# A nanobody against a Sphingomonas MliC family protein

This site asks a binder to cover small, nonpolar side chains on helices while also satisfying the amides and charges around them and on the neighbouring strands and loops. Burying such polar groups costs them their water, so close packing has to come with suitable partners. The target was an MliC family protein from an unclassified Sphingomonas, possibly a single domain of it, and the binder was a 119-residue nanobody.

Target sequence: MIELALFLAAFAPSSFDCAKASSNAQRLVCGDAGLAAMDVEVDRLFKLALRDRALRPATSAQLRAVQRGWIKGRDDCWKADDLRRCVLANYAQRIHQLRQGYANARSQDGKGRSLGPFAYRCAGLGALVGATFINTGPGAVWIEWADKGMALPQARSASGARYAGTQTDSGYVFWIKGRSATLQRPGQRGLTCTQDETG

Starting nanobody: QVQLVESGGGLVQAGGSLRLSCTASGRTSNISFNAWFRQAPGKEREFLATVFWYNGKTYYMDSVKGRFTISRDKGKNTVYLQMDSLKPEDTAVYYCTAQVIGVRGEQYWGQGTQVTVSS

Predicted structure:
């Protein structure tokens, strides 16, 4: 009788059946409430994008093909030096891509856990910074400009929302205070950024 | 605004190769990804491939995987479609697209370039 209660494991809520998880990435998601919440957000955004009655068939095919490839890419994270960091980055990137590429994915944000993308103009940077914020506890941001793209986990801060990279992204910081932000790049002076309405 | 111009189309014999180019101009600094589509006479438009700018990651439809390669040259604001082992059924107008970072989210389209593969 006691041993039966010891075998009941609680899975984090996700878009797929965790009892059938078949990859290291899927098992990690099932055991991590923050990643599971990101998985649910990807599924929500994807379904909203597909339900757009104005979506042309070829664009629907693109959406489905990229989603299939993205799932494989996430499930290939076992090849990375840090499985969790790879999975987190893949989810943050996909949330950003769905929100950026499909207007209907942004249509019901009151029911979701992501916002953006927002465009920031950073002084001295030759490109806009696109940012998508994810509040799935703990939070993250996907930032992207020119040929750069990365997920920054939320870090402690006295004010605003601070996102700081780890490992190969160490030294990147994106720190939001109202409509202003600071972008720090490794070994460089921090840039002052403001939201850009044209983006 | 982003403007896209395709080039490199033409007539080629079956089994041959072509490389299409798509050059972007205007507000190109925040292109997120490019894609190629095609439309044969009397058929629906078909997605072929996409490439993401920040890391060069690519995605293909199964119908062209292994024969077509999408790539980019960041310095020239140009994306390419290398098409090998061409078949008569590849005859179509080929379009490139770009997604730009922003709240609008819709892809910009070029005017297309004709590819004709003779048997």
């Amino acid at each position: 009788m006691i041993e039966l209660a010891l075998f009941l494991a609680a899975f984090a809520p996700s878009s797929f059946d965790c009892a059938k998880a078949s990859s290291n990435a899927q098992r990690l998601v099932c055991g991590d409430a923050g990643l599971a919440a990101m998985d649910v957000e990807v599924d929500r955004l994807f379904k909203l994008a597909l339900r757009d009655r104005a979506l042309r068939p070829a664009t629907s095919a693109q959406l489905r093909a990229v989603q299939r490839g993205w799932i494989k890419g996430r499930d290939d994270c076992w090849k990375a030096d840090d499985l969790r960091r790879c999975v987190l980055a893949n989810y943050a990137q996909r949330i950003h891509q769905l929100r950026q590429g499909y207007a209907n994915a942004r249509s019901q944000d009151g029911k979701g856990r992501s916002l953006g993308p927002f465009a920031y103009r950073c002084a001295g940077l030759g490109a806009l910074v696109g940012a998508t914020f994810i509040n799935t506890g703990p939070g993250a941001v996907w930032i992207e400009w020119a040929d750069k793209g990365m997920a920054l986990p939320q870090a402690r801060s006295a004010s605003g929302a601070r996102y700081a990279g780890t490992q190969t992204d160490s030294g990147y910081v994106f720190w939001i205070k109202g409509r202003s932000a600071t972008l720090q790049r490794p070994g460089q002076r921090g840039l002052t950024c403001t939201q850009d309405e044209t983006g | 605004q982003v403007q896209l111009v395709e080039s490199g189309g033409g007539l080629v014999q079956a089994g041959g190769s072509l490389r299409l180019s798509c050059t972007a101009s205007g507000r190109t600094s925040n292109i997120s990804f490019n894609a190629w589509f095609r439309q044969a006479p009397g058929k629906e438009r078909e997605f072929l491939a996409t490439v993401f700018w920040y890391n060069g990651k690519t995605y293909y439809m199964d119908s062209v995987k292994g024969r077509f390669t999408i790539s980019r040259d960041k310095g020239k604001n140009t994306v390419y479609l290398q098409m090998d082992s061409l078949k008569p059924e590849d005859t179509a107008v080929y379009y490139c697209t770009a997604q730009v970072i922003g709240v609008r989210g819709e892809q910009y389209w070029g005017q297309g370039t004709q590819v004709t593969v003779s048997s």

Numbering runs sequentially along each chain, not by an antibody scheme. All structures and binding effects here were computed, and none was measured. Each trial made its swaps in the binder and was compared with the baseline, the best design up to that point.

## 1. Ser32 to Asn, Gly102 to Ser

With Ser32 to Asn in CDR1 and Gly102 to Ser in CDR3, predicted affinity fell sharply. The binder's Ser32 had hydrogen-bonded to target Gln100 and Glu144, whereas Asn only brushed them. Position 102 remained at the margin of the interface. The longer amide may have been unable to reproduce the hydroxyl's geometry, though losing a flexible glycine could also have hurt.

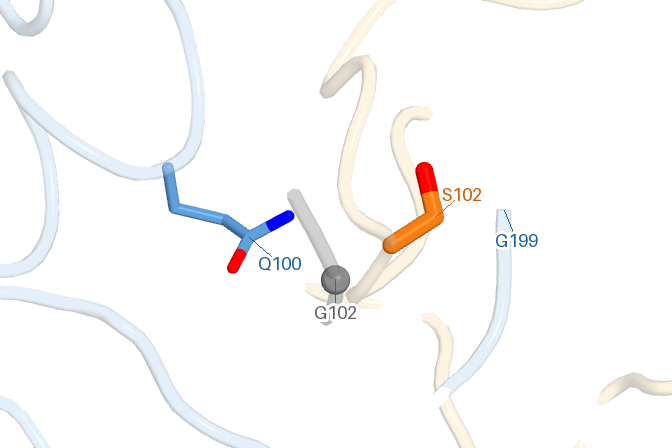
Gly102 to Ser near target Gln100 and Gly199, with the old side chain in gray, the new in orange and target residues in blue. Each close-up shows one of several predicted models, with close polar atoms joined by dashes; only those that persist from model to model count as bonds in the text.

## 2. Tyr54 to Gln, Gly105 to Asp

Were the binder to take on Tyr54 to Gln in CDR2 and Gly105 to Asp in CDR3, the predicted result would be a loss of binding. Tyr54 had hydrogen-bonded to target Gln93 and lain against Trp142, Glu144, Lys148 and Gly149. Gln kept some packing but lost Gln93 and Trp142. The binder's Asp105 gained a salt bridge to target Arg106 and a hydrogen bond to the Ala103 backbone, apparently too little to compensate.

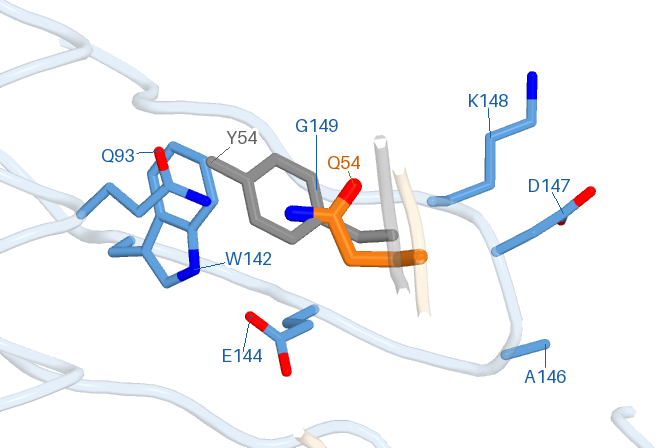
Tyr54 to Gln, with target Gln93, Trp142, Glu144 and Lys148.

## 3. Tyr54 to Arg, Tyr59 to Lys

Here Tyr54 to Arg and Tyr59 to Lys, both in CDR2, lowered predicted binding greatly. The variant could not be placed reliably on the target, so its contacts were unknown. The binder's Tyr59 had covered target Val66 and Gly69, a nonpolar patch that would offer a lysine's charge little in return for lost water.

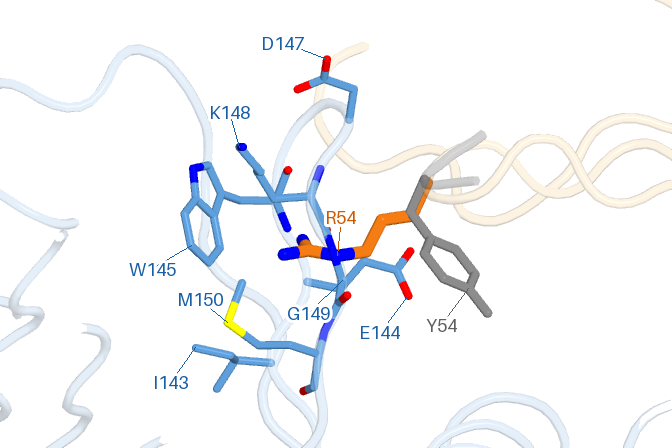
Tyr54 to Arg, laid onto the earlier design's pose, near target Glu144, Asp147 and Lys148.

## 4. Asn55 to Phe, Val103 to Pro

With Asn55 to Phe in CDR2 and Val103 to Pro in CDR3, computed affinity dropped steeply, and the binding pose became uncertain. Asn55 had grazed target Gln93, while the backbone of Val103 had hydrogen-bonded to target Arg106. Proline might have distorted the loop, or Phe might have crowded a polar spot.

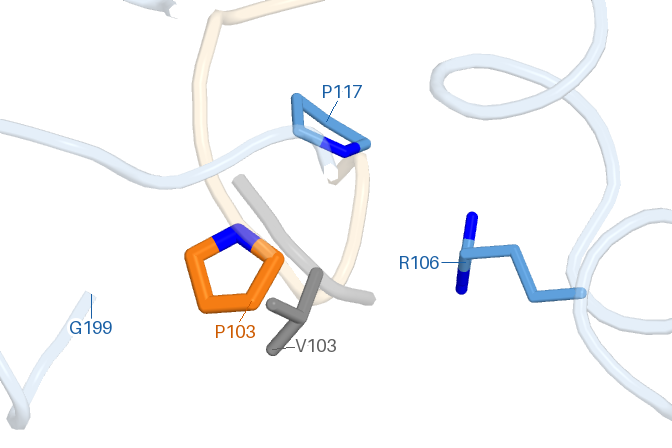
Val103 to Pro, with target Arg106, Pro117 and Gly199.

## 5. Asn30 to Ser, Gln99 to Glu

Taking on Asn30 to Ser in CDR1 and Gln99 to Glu in CDR3 brought a large predicted loss of binding. Asn30 had packed against target Leu128 and hydrogen-bonded to its backbone, and Gln99 had done the same with target Gln100. Both replacements made only faint contact. Ser was probably too short, and Glu lacks the amide hydrogen that can donate to a backbone carbonyl.

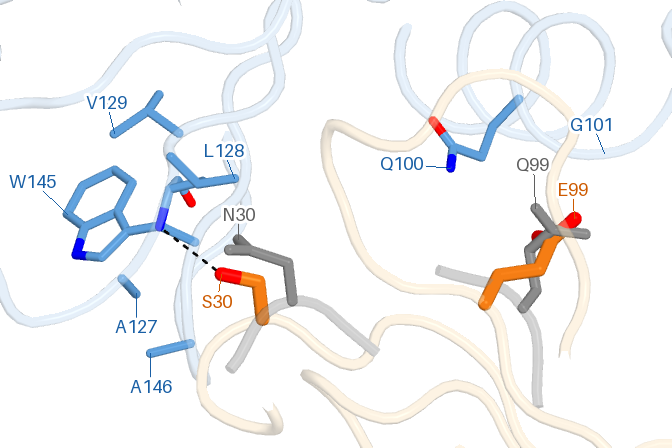
Asn30 to Ser and Gln99 to Glu, with target Leu128 and Gln100.

## 6. Phe52 to Tyr, Tyr54 to Ser

Here the CDR2 swaps Phe52 to Tyr and Tyr54 to Ser raised predicted binding greatly, and both entered the baseline. Ser54 gave up much of the ring's packing but kept the hydrogen bond to target Gln93 and added one to Glu144. The binder's Asn55 now also bonded to Gln93. Tyr52 stayed against target Gln97 while easing off Val66. A small hydroxyl may have suited this polar spot better than a bulky ring, although the two swaps were not tested separately.

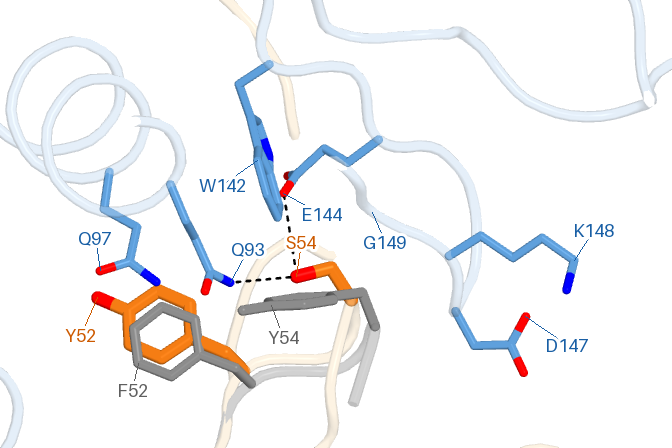
Tyr54 to Ser and Phe52 to Tyr, with target Gln93, Gln97, Trp142 and Glu144.

## 7. Ser32 to Gln, Arg104 to His

With Ser32 to Gln and the CDR3 swap Arg104 to His, modelled affinity declined steeply. Gln32 rested against target Gln100 without the hydrogen bond that Ser had made. His104, like Arg before it, scarcely reached target Arg106. The clearer change was at position 32, again suggesting that a longer polar side chain could not stand in for serine.

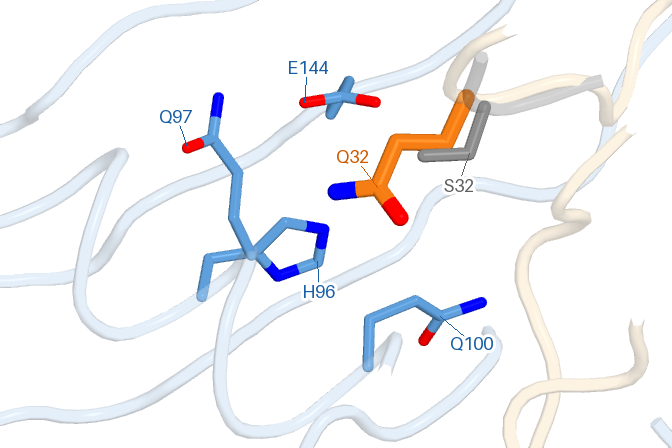
Ser32 to Gln, with target His96, Gln97, Gln100 and Glu144.

## 8. Tyr59 to Ala, Val103 to Leu

Were the binder to adopt Tyr59 to Ala and Val103 to Leu, it would be expected to bind much more weakly. Ala59 still touched target Val66 but no longer covered Gly69. Leu103 gained packing on target Arg106 and Pro117, with backbone hydrogen bonds to Arg106 and Gly199. These additions did not rescue the design, perhaps because the ring at 59 mattered more.

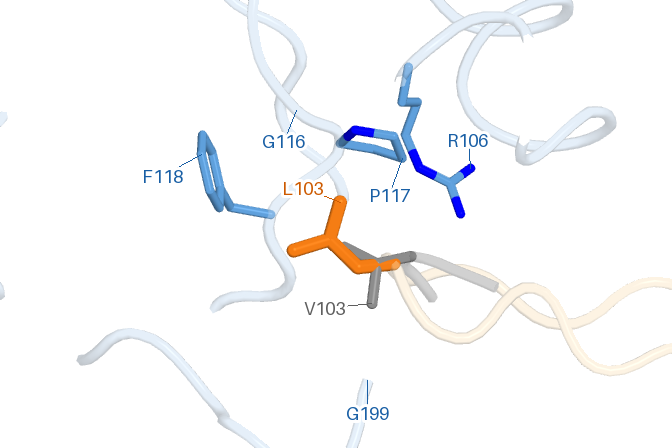
Val103 to Leu, with target Arg106, Pro117 and Gly199.

## 9. Ser29 to Gly, Thr50 to Pro

Here Ser29 to Gly in CDR1 and Thr50 to Pro in CDR2 cut predicted binding severely and left no dependable pose. Ser29 had only skimmed target Gly126, Ala127 and Ala146, and Thr50 had skimmed Gln62 and Val66. Such light contacts did not explain the loss. Glycine loosens a backbone and proline constrains it, so the binder's own shape may have suffered.

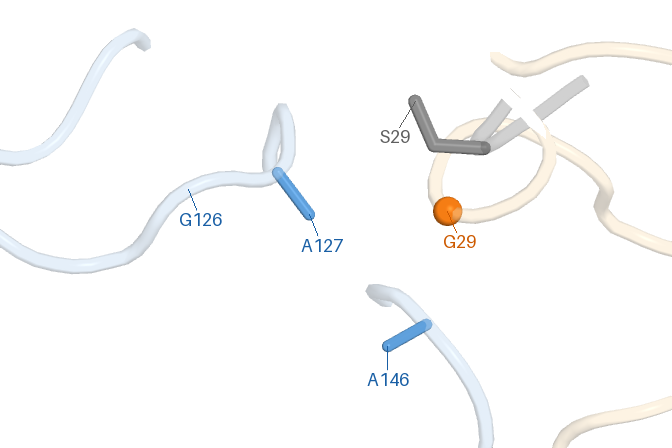
Ser29 to Gly, with target Gly126, Ala127 and Ala146.

## 10. Arg104 to Ser, Gly105 to Asp

With Arg104 to Ser and Gly105 to Asp, predicted affinity stayed about where it was, and the baseline was kept. Position 104 remained peripheral. Asp105 packed against target Gly101 and Ala103 and again bonded to the Ala103 backbone, this time without the salt bridge. Its tolerance here hinted that Gln54 had been the costlier swap in trial 2, though the backgrounds differed.

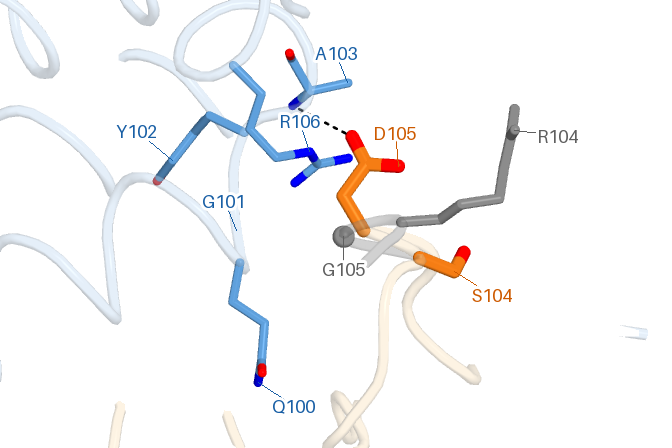
Gly105 to Asp and Arg104 to Ser, with target Gln100, Gly101, Ala103 and Arg106.

## 11. Ser29 to Leu, Asn55 to Asp

Adopting Ser29 to Leu and Asn55 to Asp gave a predicted improvement in binding, and both were carried forward. Leu29 touched target Gly126, Ala127 and Ala146 as lightly as Ser had, and Asp55 preserved the hydrogen bond to target Gln93. Elsewhere, the binder's Val100 gained a backbone hydrogen bond to target Gln100 while Ser32 lost its bond to that residue. The contacts gave no clear reason for the gain.

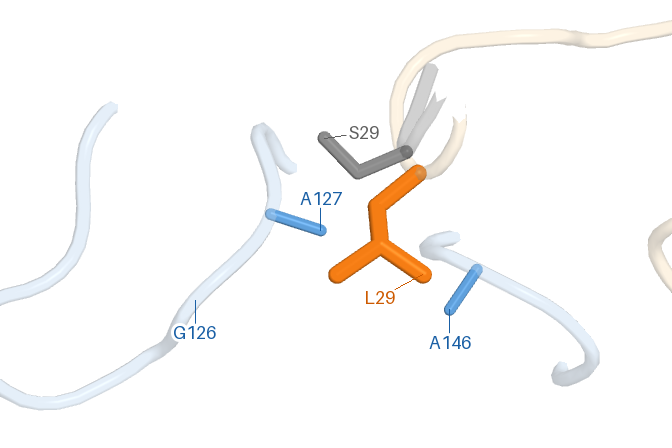
Ser29 to Leu, with target Gly126, Ala127 and Ala146.

## 12. Asn30 to Leu, Arg104 to His

Here Asn30 to Leu and Arg104 to His lowered computed binding substantially. Leu30 still packed against target Leu128, but the hydrogen bond to its backbone was gone. Arg104 had grazed the target's C-terminus, and His made no lasting contact. Packing alone seemed insufficient at position 30, although His104 had now appeared in two weakened variants and could have shared the blame.

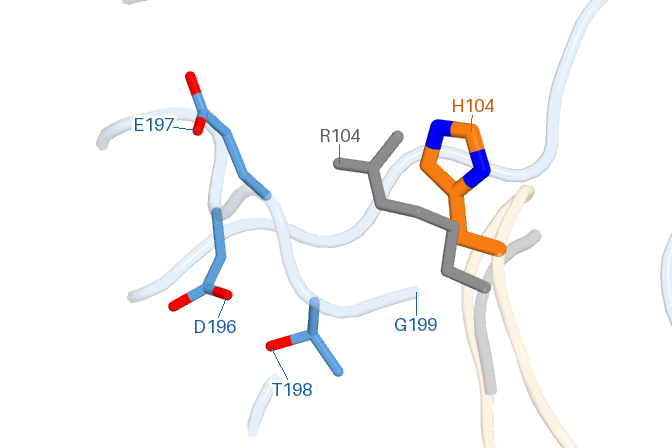
Arg104 to His near target residues Asp196 to Gly199.

## 13. Arg27 to Asn, Ser32 to Lys

With the CDR1 swaps Arg27 to Asn and Ser32 to Lys, predicted affinity fell a long way. Asn27 removed a positive charge from beside target Arg121 but made no stable contact of its own. Lys32 lost serine's hydrogen bond to target Glu144 and formed no salt bridge in its place. An opposite charge was apparently of little use on so long a side chain.

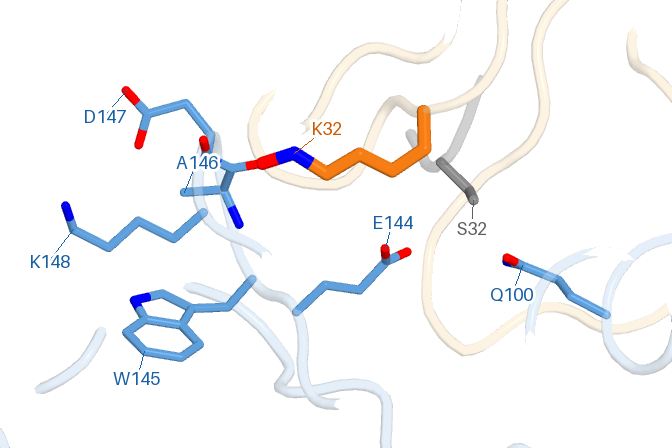
Ser32 to Lys, with target Gln100, Glu144 and Asp147.

## 14. Trp53 to Arg, Gln99 to Leu

Giving the binder Trp53 to Arg in CDR2 and Gln99 to Leu improved predicted binding, and this became the baseline. Trp53 had hardly met target Ala146 and Asp147, whereas Arg packed against both and formed a salt bridge with Asp147. The binder's framework Arg72 also paired with Asp147, as its Lys74 stopped packing there. Leu99 settled against target Gln100, which Gln99 had by then only brushed, and Ser32 regained its bond to Gln100. Charge pairing and closer packing could both have contributed.

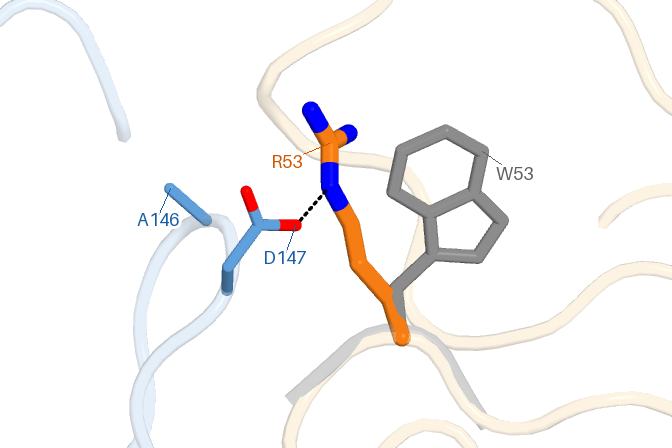
Trp53 to Arg, with target Ala146 and Asp147.

## 15. Leu29 to Ser, Asn30 to Asp

Here Leu29 to Ser and Asn30 to Asp kept predicted binding roughly steady, and neither was retained. Ser29 held on to target Ala127 but lost Gly126. Asp30 reproduced both the packing on target Leu128 and the hydrogen bond to its backbone. Set beside Ser and Leu at position 30, this suggested a need for a hydrogen-bond acceptor of asparagine's length.

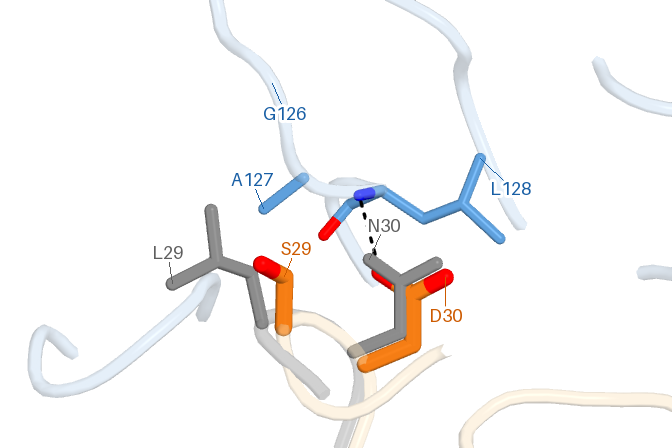
Leu29 to Ser and Asn30 to Asp, with target Gly126, Ala127 and Leu128.

## 16. Ser54 to Gly, Tyr59 to Asn

With Ser54 to Gly and Tyr59 to Asn, modelled affinity dropped heavily. Gly54 lost the hydrogen bond to target Gln93 and the packing on Glu144, suggesting that smallness without a hydroxyl was not enough. Asn59, like Ala earlier, reached target Val66 but not Gly69. Either loss could have driven the result.

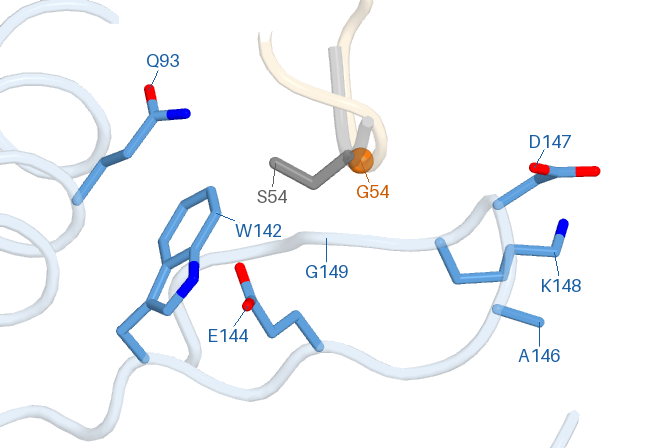
Ser54 to Gly, with target Gln93, Trp142, Glu144 and Asp147.

## 17. Thr50 to Ile, Tyr59 to Leu

Were the binder to take on Thr50 to Ile and Tyr59 to Leu, a large loss of binding would be expected. Ile50 stayed marginal to target Gln62 and Val66, and Leu59 kept contact with both Val66 and Gly69, so these contacts did not explain the drop. Elsewhere, the binder's Gln107 lost its hydrogen bond to target Gln62, and its Met61 left target Ala61. A flat ring may seat better over a helical glycine than a branched chain, or Ile50 may have disturbed the fit.

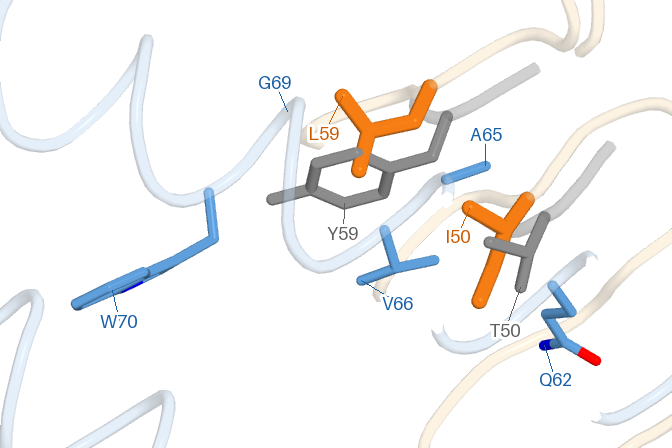
Tyr59 to Leu and Thr50 to Ile, with target Gln62, Ala65, Val66 and Gly69.

## The resulting design

The best design came from trial 14 and carried Ser29 to Leu, Phe52 to Tyr, Trp53 to Arg, Tyr54 to Ser, Asn55 to Asp and Gln99 to Leu. It was predicted to bind far better than the starting nanobody, with a confidently modelled interface.

Final sequence: QVQLVESGGGLVQAGGSLRLSCTASGRTLNISFNAWFRQAPGKEREFLATVYRSDGKTYYMDSVKGRFTISRDKGKNTVYLQMDSLKPEDTAVYYCTALVIGVRGEQYWGQGTQVTVSS

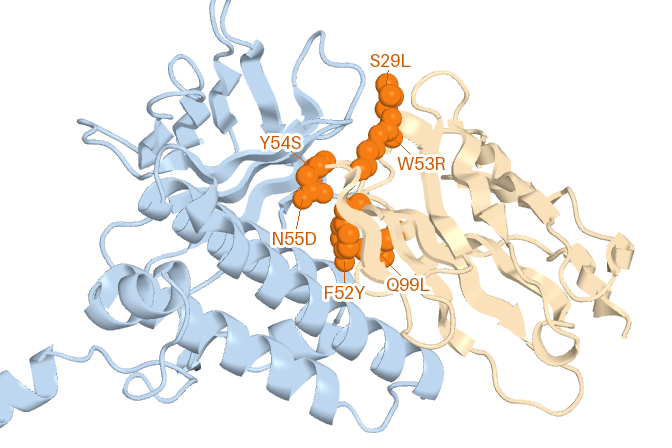
The whole final complex, with the target in pale blue, the binder in pale orange and side chains that differ from the start as orange spheres.

## What this target wants

Because every trial paired two swaps, these preferences are inferences. The predictions favored short polar side chains at the hydrogen-bonding positions: binder Ser32 for target Gln100 and Glu144, Ser54 and Asp55 for target Gln93, and Asn or Asp at 30 for the target's Leu128 backbone. They also favored Arg53 against target Asp147, together with Leu99 against target Gln100.

On the helices, they favored binder Tyr59 over target Val66 and Gly69, and Tyr52 against Val66 and Gln97. The framework's Phe37, Arg45, Phe47 and Met61 covered target Ala58, Ala61, Gln62 and Ala65, but were never varied. Binder positions 29 and 105 allowed some latitude, and 104 tolerated Ser.

The predictions argued against enlarging Ser32, replacing Tyr59, losing the hydrogen bonds at 30 or 54, and placing proline at 50 or 103 or histidine at 104. Added contacts around CDR3 did not make up for such losses in the variants that had both.